# Designing an antibody Fv against a Neisseria DciA family protein

The target is a DciA family protein from Neisseria, possibly a single domain of it: MDAAVKKLLPANLHPHFQTACIEDGRLVLLAANNMAASRLKMIAPSVLPQLAGLDASIRSVSVRLVPKPEKPPKTNTLHLSKAALESFDSAAAKLEERHPELAEALEELVRKYGA

The starting Fv, with its heavy chain (HC) and light chain (LC) each numbered sequentially, is: VH: DVQLQESGPSLVKPSQTLSLTCSVTGDSVDDNIWSWIRKFPGNRLEYMGYVDDDGDTFYNPSLKSRISITRDTSKNQYYLDLNSVTTEDTATYYCANLAEGYWGQGTLVTVSA VL: DIVLTQSPATLSVTPGNSVSLSCRASQSVDFFLHWYQQKSHESPRLLIKAANFKASGIPSRFSGSGSGTDFTLSINSVETEDFGMYFCQQIYYVSPTFGGGTKLEIK

This is the structural model for those sequences.
Amino acid sequence: MDAAVKKLLPANLHPHFQTACIEDGRLVLLAANNMAASRLKMIAPSVLPQLAGLDASIRSVSVRLVPKPEKPPKTNTLHLSKAALESFDSAAAKLEERHPELAEALEELVRKYGA
Amino acid sequence: DVQLQESGPSLVKPSQTLSLTCSVTGDSVDDNIWSWIRKFPGNRLEYMGYVDDDGDTFYNPSLKSRISITRDTSKNQYYLDLNSVTTEDTATYYCANLAEGYWGQGTLVTVSA
Amino acid sequence: DIVLTQSPATLSVTPGNSVSLSCRASQSVDFFLHWYQQKSHESPRLLIKAANFKASGIPSRFSGSGSGTDFTLSINSVETEDFGMYFCQQIYYVSPTFGGGTKLEIK
Repeated sequence: MDAAVKKLLPANLHPHFQTACIEDGRLVLLAANNMAASRLKMIAPSVLPQLAGLDASIRSVSVRLVPKPEKPPKTNTLHLSKAALESFDSAAAKLEERHPELAEALEELVRKYGA
Repeated sequence: DVQLQESGPSLVKPSQTLSLTCSVTGDSVDDNIWSWIRKFPGNRLEYMGYVDDDGDTFYNPSLKSRISITRDTSKNQYYLDLNSVTTEDTATYYCANLAEGYWGQGTLVTVSA
Repeated sequence: DIVLTQSPATLSVTPGNSVSLSCRASQSVDFFLHWYQQKSHESPRLLIKAANFKASGIPSRFSGSGSGTDFTLSINSVETEDFGMYFCQQIYYVSPTFGGGTKLEIK
């Protein structure tokens, strides 16, 4: 199902969503970020006839914004944008004087998930 | 039946802010994605931006920080503000839901001293 | 920005004849291309979505084809009500773009 749905949607969005289910005639897509969610909402109605060809119960598309779940290895991978990492650095700098424990935790997060 | 109607001034002076309203009936502005598009003299169309169902916005980079799109869900309206206009902003302005293909009738805004 | 080039800019046709309008994209837009009609003093009307699917209520004489960079809108047996502007629009990339239009006029 997911591969067939992806063939009907822009290739540049394929890494950024997953097909979840069909719920009450709604094809549910799980988007990994805000931009992907908005683009899917804008585009998916235009290919609704083709989606209905995959499963006749599909009458509309619902897009939900969710973080992509991590695979079960010991590594719990949190996907942070560059903007989020920069915000954490800035917040750590502002907290250093009053809340050094929190500032260190934010700096560690940036080191762990940053460059 | 979804209907969109633009309203606002037909004449704006240079350096002022152009402010337009789109009134929506038959759908809710807190659902779907709601766009502004303009058509220049000579029939060139330019996509300006949208506000989505979460209240998030996208703006065409060519408009930089001059553009703001907002909404009022209690009035079922969304708005365009375009700052620091020049005569090059003279165009017919449309509100639209591009996902479903609904457009307003358009309103001509002339920027002139 | 993705440039959509429509040709011809003006197409003169006698009612009853068939025509084809071209839209060429500067980069692939896959099949994410729409066609609109706009008559004088009217709002744009969606004709074709996703390259080849007619929008609701669109007459059977309209059809779309193509993918990637080359797209065609075909009108079989043009009627007098079909004269006006036609433009294409891509929605594959984050900022939609529009073609410059083709004016369909009576010969």

Every structure and binding outcome here comes from computation, not from experiment.

## HC Y50N

What does HC Y50N do to the starting design? The variant is predicted to bind more weakly. HC Y50, in CDR-H2, lies against target S38 and M42, whereas the asparagine variant cannot be placed reliably on the target. A small polar amide is probably a poor replacement for an aromatic ring beside methionine. The parent sequence stays.

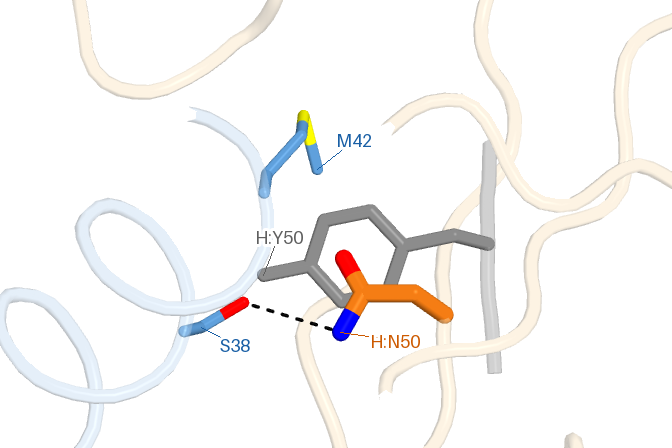
HC Y50N is shown with target S38 and M42, with the old side chain in gray, the new one in orange and target residues in blue. Throughout, dashed lines are the polar contacts of just the one model drawn; only those that persist from model to model count as bonds in the text.

## LC Y92P

How does LC Y92P fare in CDR-L3? It is computed to be strongly unfavorable. The tyrosine rests on target P10 and N12 and hydrogen-bonds to the backbone of target A11, while its own backbone bonds to target R39. With proline, no dependable binding arrangement emerges. Losing the ring and constraining the loop could both contribute.

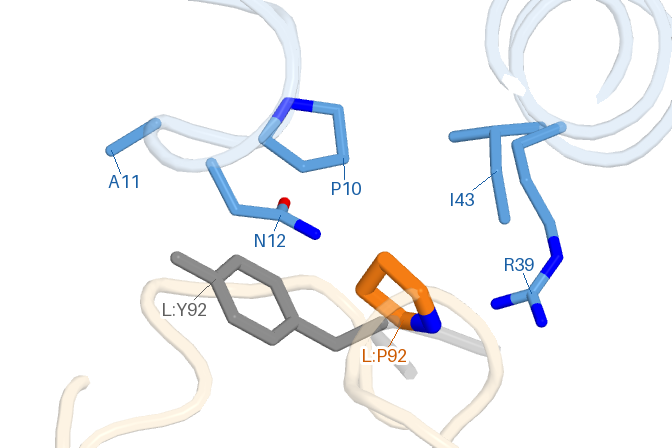
LC Y92P is shown with target P10, A11, N12, R39 and I43.

## HC D56N

What follows from HC D56N in CDR-H2? This substitution is predicted to be advantageous. The aspartate only grazes target N34, but the asparagine settles against it. Nearby, HC D52 gains a salt bridge to target K41, while HC I33 loses its contact with that lysine. A neutral amide may suit N34 better and ease repulsion within this acidic loop. HC D56N joins the parent sequence.

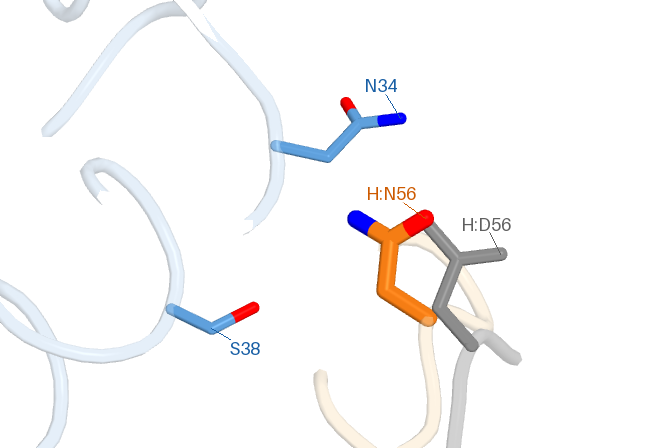
HC D56N is shown with target N34 and S38.

## LC V94P

Does LC V94P change the picture? It is predicted to be tolerated, without a gain. In CDR-L3, the valine contacts target M35 and R39, and proline keeps only R39. Elsewhere, HC N56 gains a hydrogen bond to target N34 and HC A99 loses touch with target P45. These changes may offset one another, and valine is retained.

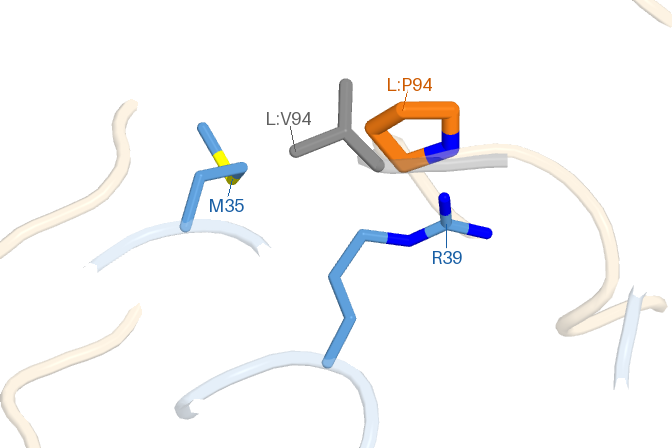
LC V94P is shown with target M35 and R39.

## LC Y92I

Where does LC Y92I stand? It scores below the parent sequence. In the current model, the tyrosine lies along target P10 and N12, and its backbone hydrogen-bonds to N12 and R39. Isoleucine preserves the P10 contact and the R39 bond but loses N12. Together with the proline result, this suggests that the reach of tyrosine matters and hydrophobicity alone is not enough.

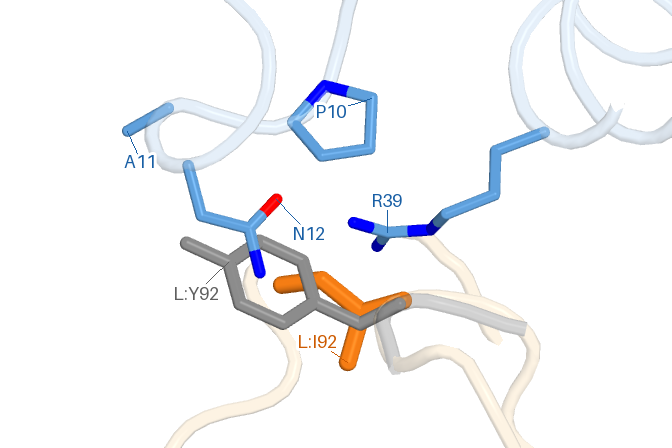
LC Y92I is shown with target P10, A11, N12 and R39.

## HC I33D

What about HC I33D, in CDR-H1? The variant is predicted to bind much more weakly. The isoleucine nestles against target S38 and M42, and with aspartate the modelled complex becomes uncertain. Although target K41 is close, the likely cost of putting a carboxylate against methionine seems to outweigh any attraction to the lysine.

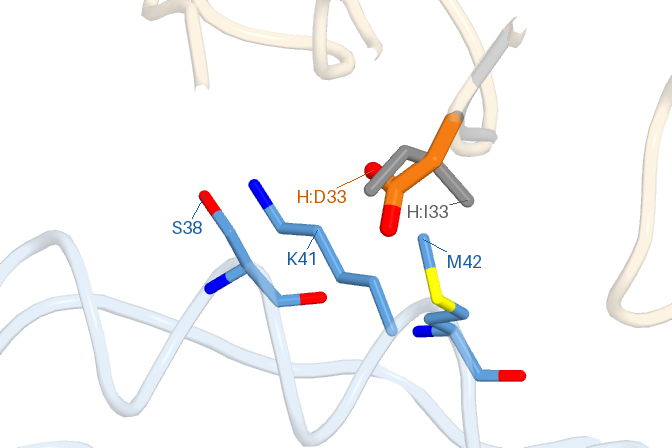
HC I33D, with the variant laid onto the earlier design's pose, is shown with target S38, K41 and M42.

## HC A99E

How does the design respond to HC A99E? This step is predicted to be severely damaging. The alanine in CDR-H3 sits against target M42 and P45, both nonpolar, and the glutamate variant finds no convincing fit. The new side chain may be too long, too charged or both; one substitution cannot separate these causes.

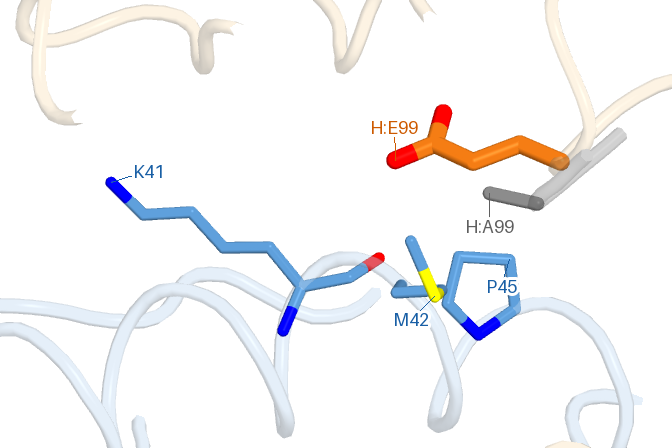
HC A99E is shown with target K41, M42 and P45.

## LC F32R

What is the effect of LC F32R in CDR-L1? It scores far below the parent sequence. The phenylalanine covers a hydrophobic patch formed by target L8, L9, P10 and I43. With arginine, the position of the Fv on the target is no longer well defined. The patch offers no acidic partner for a positive charge and probably needs broad nonpolar cover.

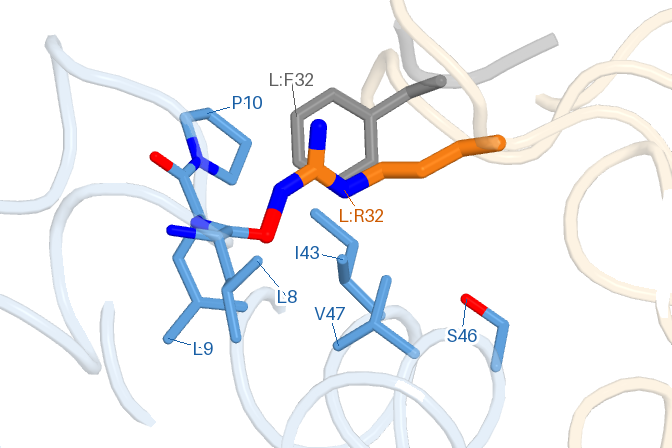
LC F32R is shown with target L8, L9, P10, I43, S46 and V47.

## LC D30E

What comes of LC D30E, in the same loop? The variant is predicted to bind more tightly. The aspartate has no lasting contact with the target, whereas glutamate hydrogen-bonds to the backbone of target A11. Since the charge is unchanged, the benefit plausibly comes from the extra methylene that brings the carboxylate within reach. LC D30E is carried forward alongside HC D56N.

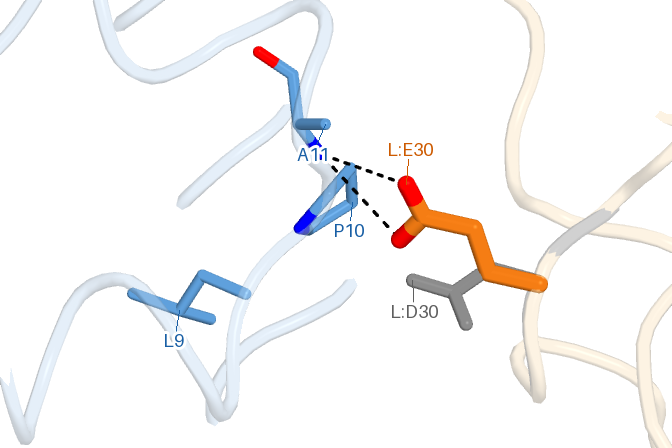
LC D30E is shown with target L9, P10 and A11.

## HC F58W

Does HC F58W make a difference? It is computed to be roughly neutral. Either ring at this CDR-H2 position leans on target M35, so the larger indole finds no new partner. Across the interface, LC F53 loses its contact with target Q50. Both aromatics appear to suit the methionine, and phenylalanine stays.

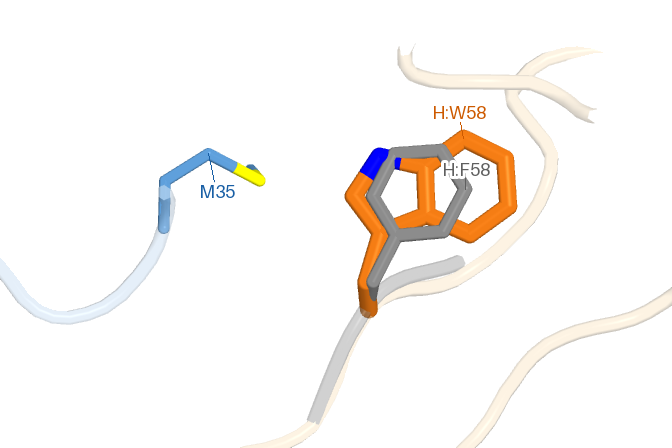
HC F58W is shown with target M35.

## HC D54E

How does HC D54E compare? It scores about level with the parent sequence. The CDR-H2 aspartate forms a salt bridge with target K41, which glutamate merely brushes, and LC F53 again loses target Q50. Extra length therefore does not always improve an acid's contact. HC D52 and HC D53 also pair with K41, which may cushion the loss. The substitution is not kept.

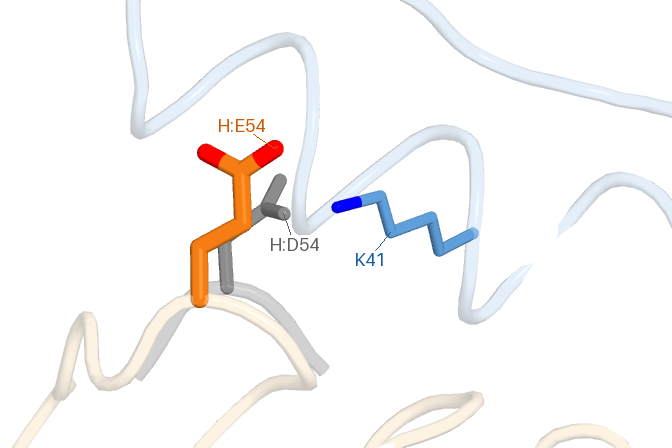
HC D54E, with the old binder laid onto the new pose, is shown with target K41.

## LC F32P

What happens with LC F32P? It is computed to be highly unfavorable. Proline still meets target P10 and I43 but gives up the phenylalanine's contacts with L8 and L9. LC E30 newly rests on target P10 and A11, and LC F31 on target L9, while LC Y92 loses its backbone bond to target N12. The neighbors' gains evidently do not compensate. Both replacements of LC F32 point to a need for a large hydrophobic side chain, though proline may also distort the loop.

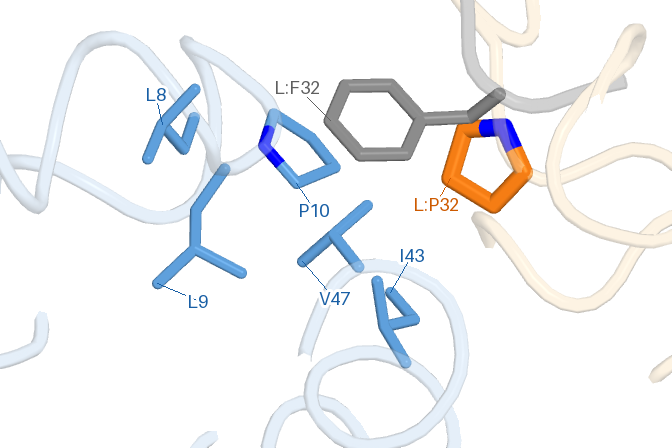
LC F32P is shown with target L8, L9, P10, I43 and V47.

## HC I33L

What does HC I33L bring? The exchange is predicted to be tolerated, with no clear advantage. In the current parent sequence, isoleucine contacts target S38, K41 and M42. Leucine keeps S38 and M42 but not K41, and LC P96 comes into contact with M42. Set beside the aspartate result, this suggests that nonpolar character matters more here than exact branching. Isoleucine remains.

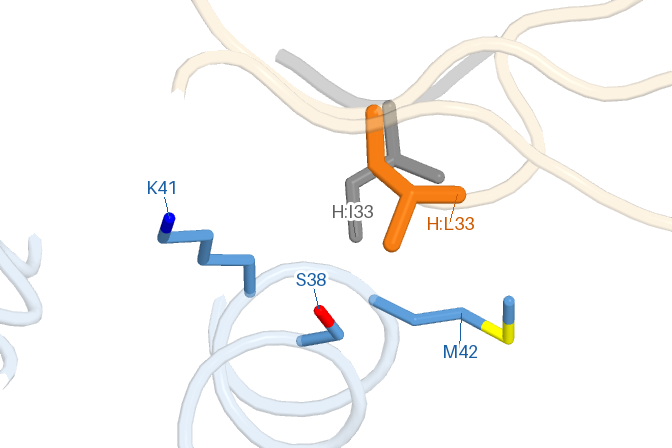
HC I33L is shown with target S38, K41 and M42.

## LC Y93S

Does LC Y93S alter the prediction? Computed binding is essentially unchanged. This CDR-L3 tyrosine only skims target N12 and R39, and serine skims R39 alone. The LC F53 contact with target Q50 and the LC Y92 backbone bond to target N12 also disappear, at no evident cost. Unlike its neighbor LC Y92, this ring seems to contribute little. The parent sequence stands.

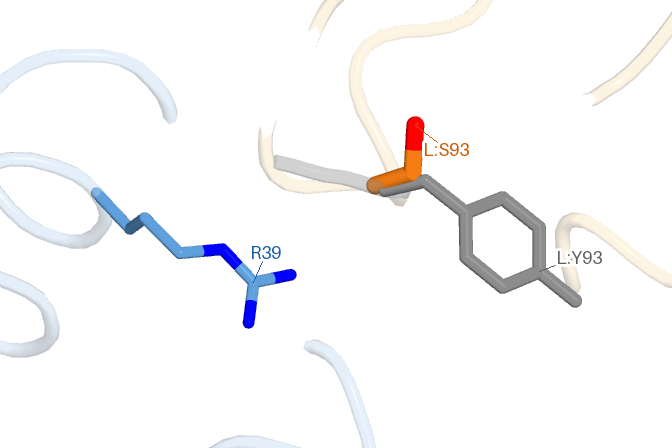
LC Y93S, with the old binder laid onto the new pose, is shown with target R39.

## HC D54N

And how does HC D54N fare? It scores about the same as the parent sequence. The neutral asparagine makes only a glancing contact with target K41 in place of the salt bridge, and HC D52 loses its bridge to K41 too. The contacts do not fully explain why this costs so little, although HC D53 remains paired with the lysine. Aspartate is retained.

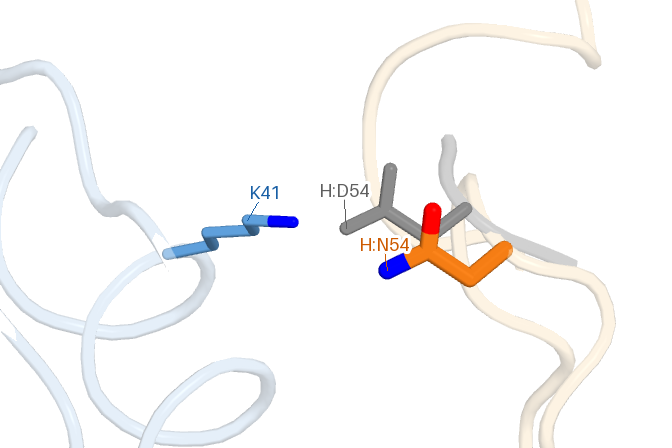
HC D54N is shown with target K41.

## What the predictions favor

The best design combines HC D56N and LC D30E and is predicted to bind much more tightly than the start, with a confidently modelled interface: VH: DVQLQESGPSLVKPSQTLSLTCSVTGDSVDDNIWSWIRKFPGNRLEYMGYVDDDGNTFYNPSLKSRISITRDTSKNQYYLDLNSVTTEDTATYYCANLAEGYWGQGTLVTVSA VL: DIVLTQSPATLSVTPGNSVSLSCRASQSVEFFLHWYQQKSHESPRLLIKAANFKASGIPSRFSGSGSGTDFTLSINSVETEDFGMYFCQQIYYVSPTFGGGTKLEIK

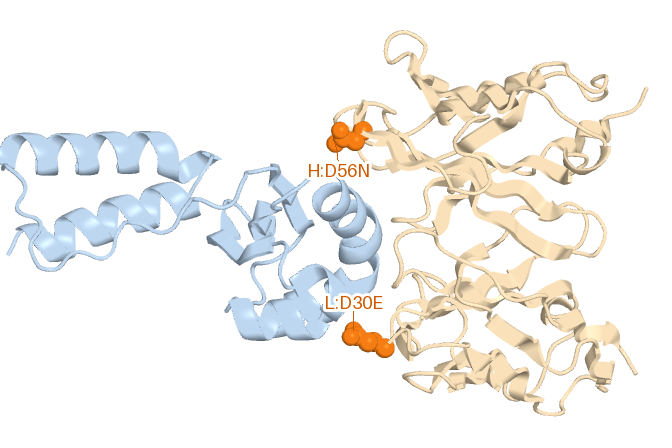
The whole final complex is shown with the target in pale blue, the binder in pale orange and side chains that differ from the start as orange spheres.

The predictions favor nonpolar cover over two parts of the target. The patch at target L8, L9, P10 and I43 suits a large hydrophobic ring at LC 32. The surface around target M42 suits tyrosine at HC 50, isoleucine or leucine at HC 33, and a small alanine at HC 99. Tyrosine at LC 92 spans target P10 and N12 while its backbone engages target R39.

Around these anchors, the computed gains come from polar side chains that fit their partners: a neutral amide at HC 56 beside target N34, and a glutamate at LC 30 long enough to reach the backbone of target A11. Acidic CDR-H2 residues complement target K41, although the salt bridge from HC 54 appears dispensable. There is also latitude at LC 93 and LC 94, and either phenylalanine or tryptophan serves at HC 58.

The predictions argue against placing charge on the hydrophobic surfaces, at HC 33, HC 99 or LC 32, and against trading the rings at HC 50, LC 32 or LC 92 for smaller side chains, especially proline at the two LC positions.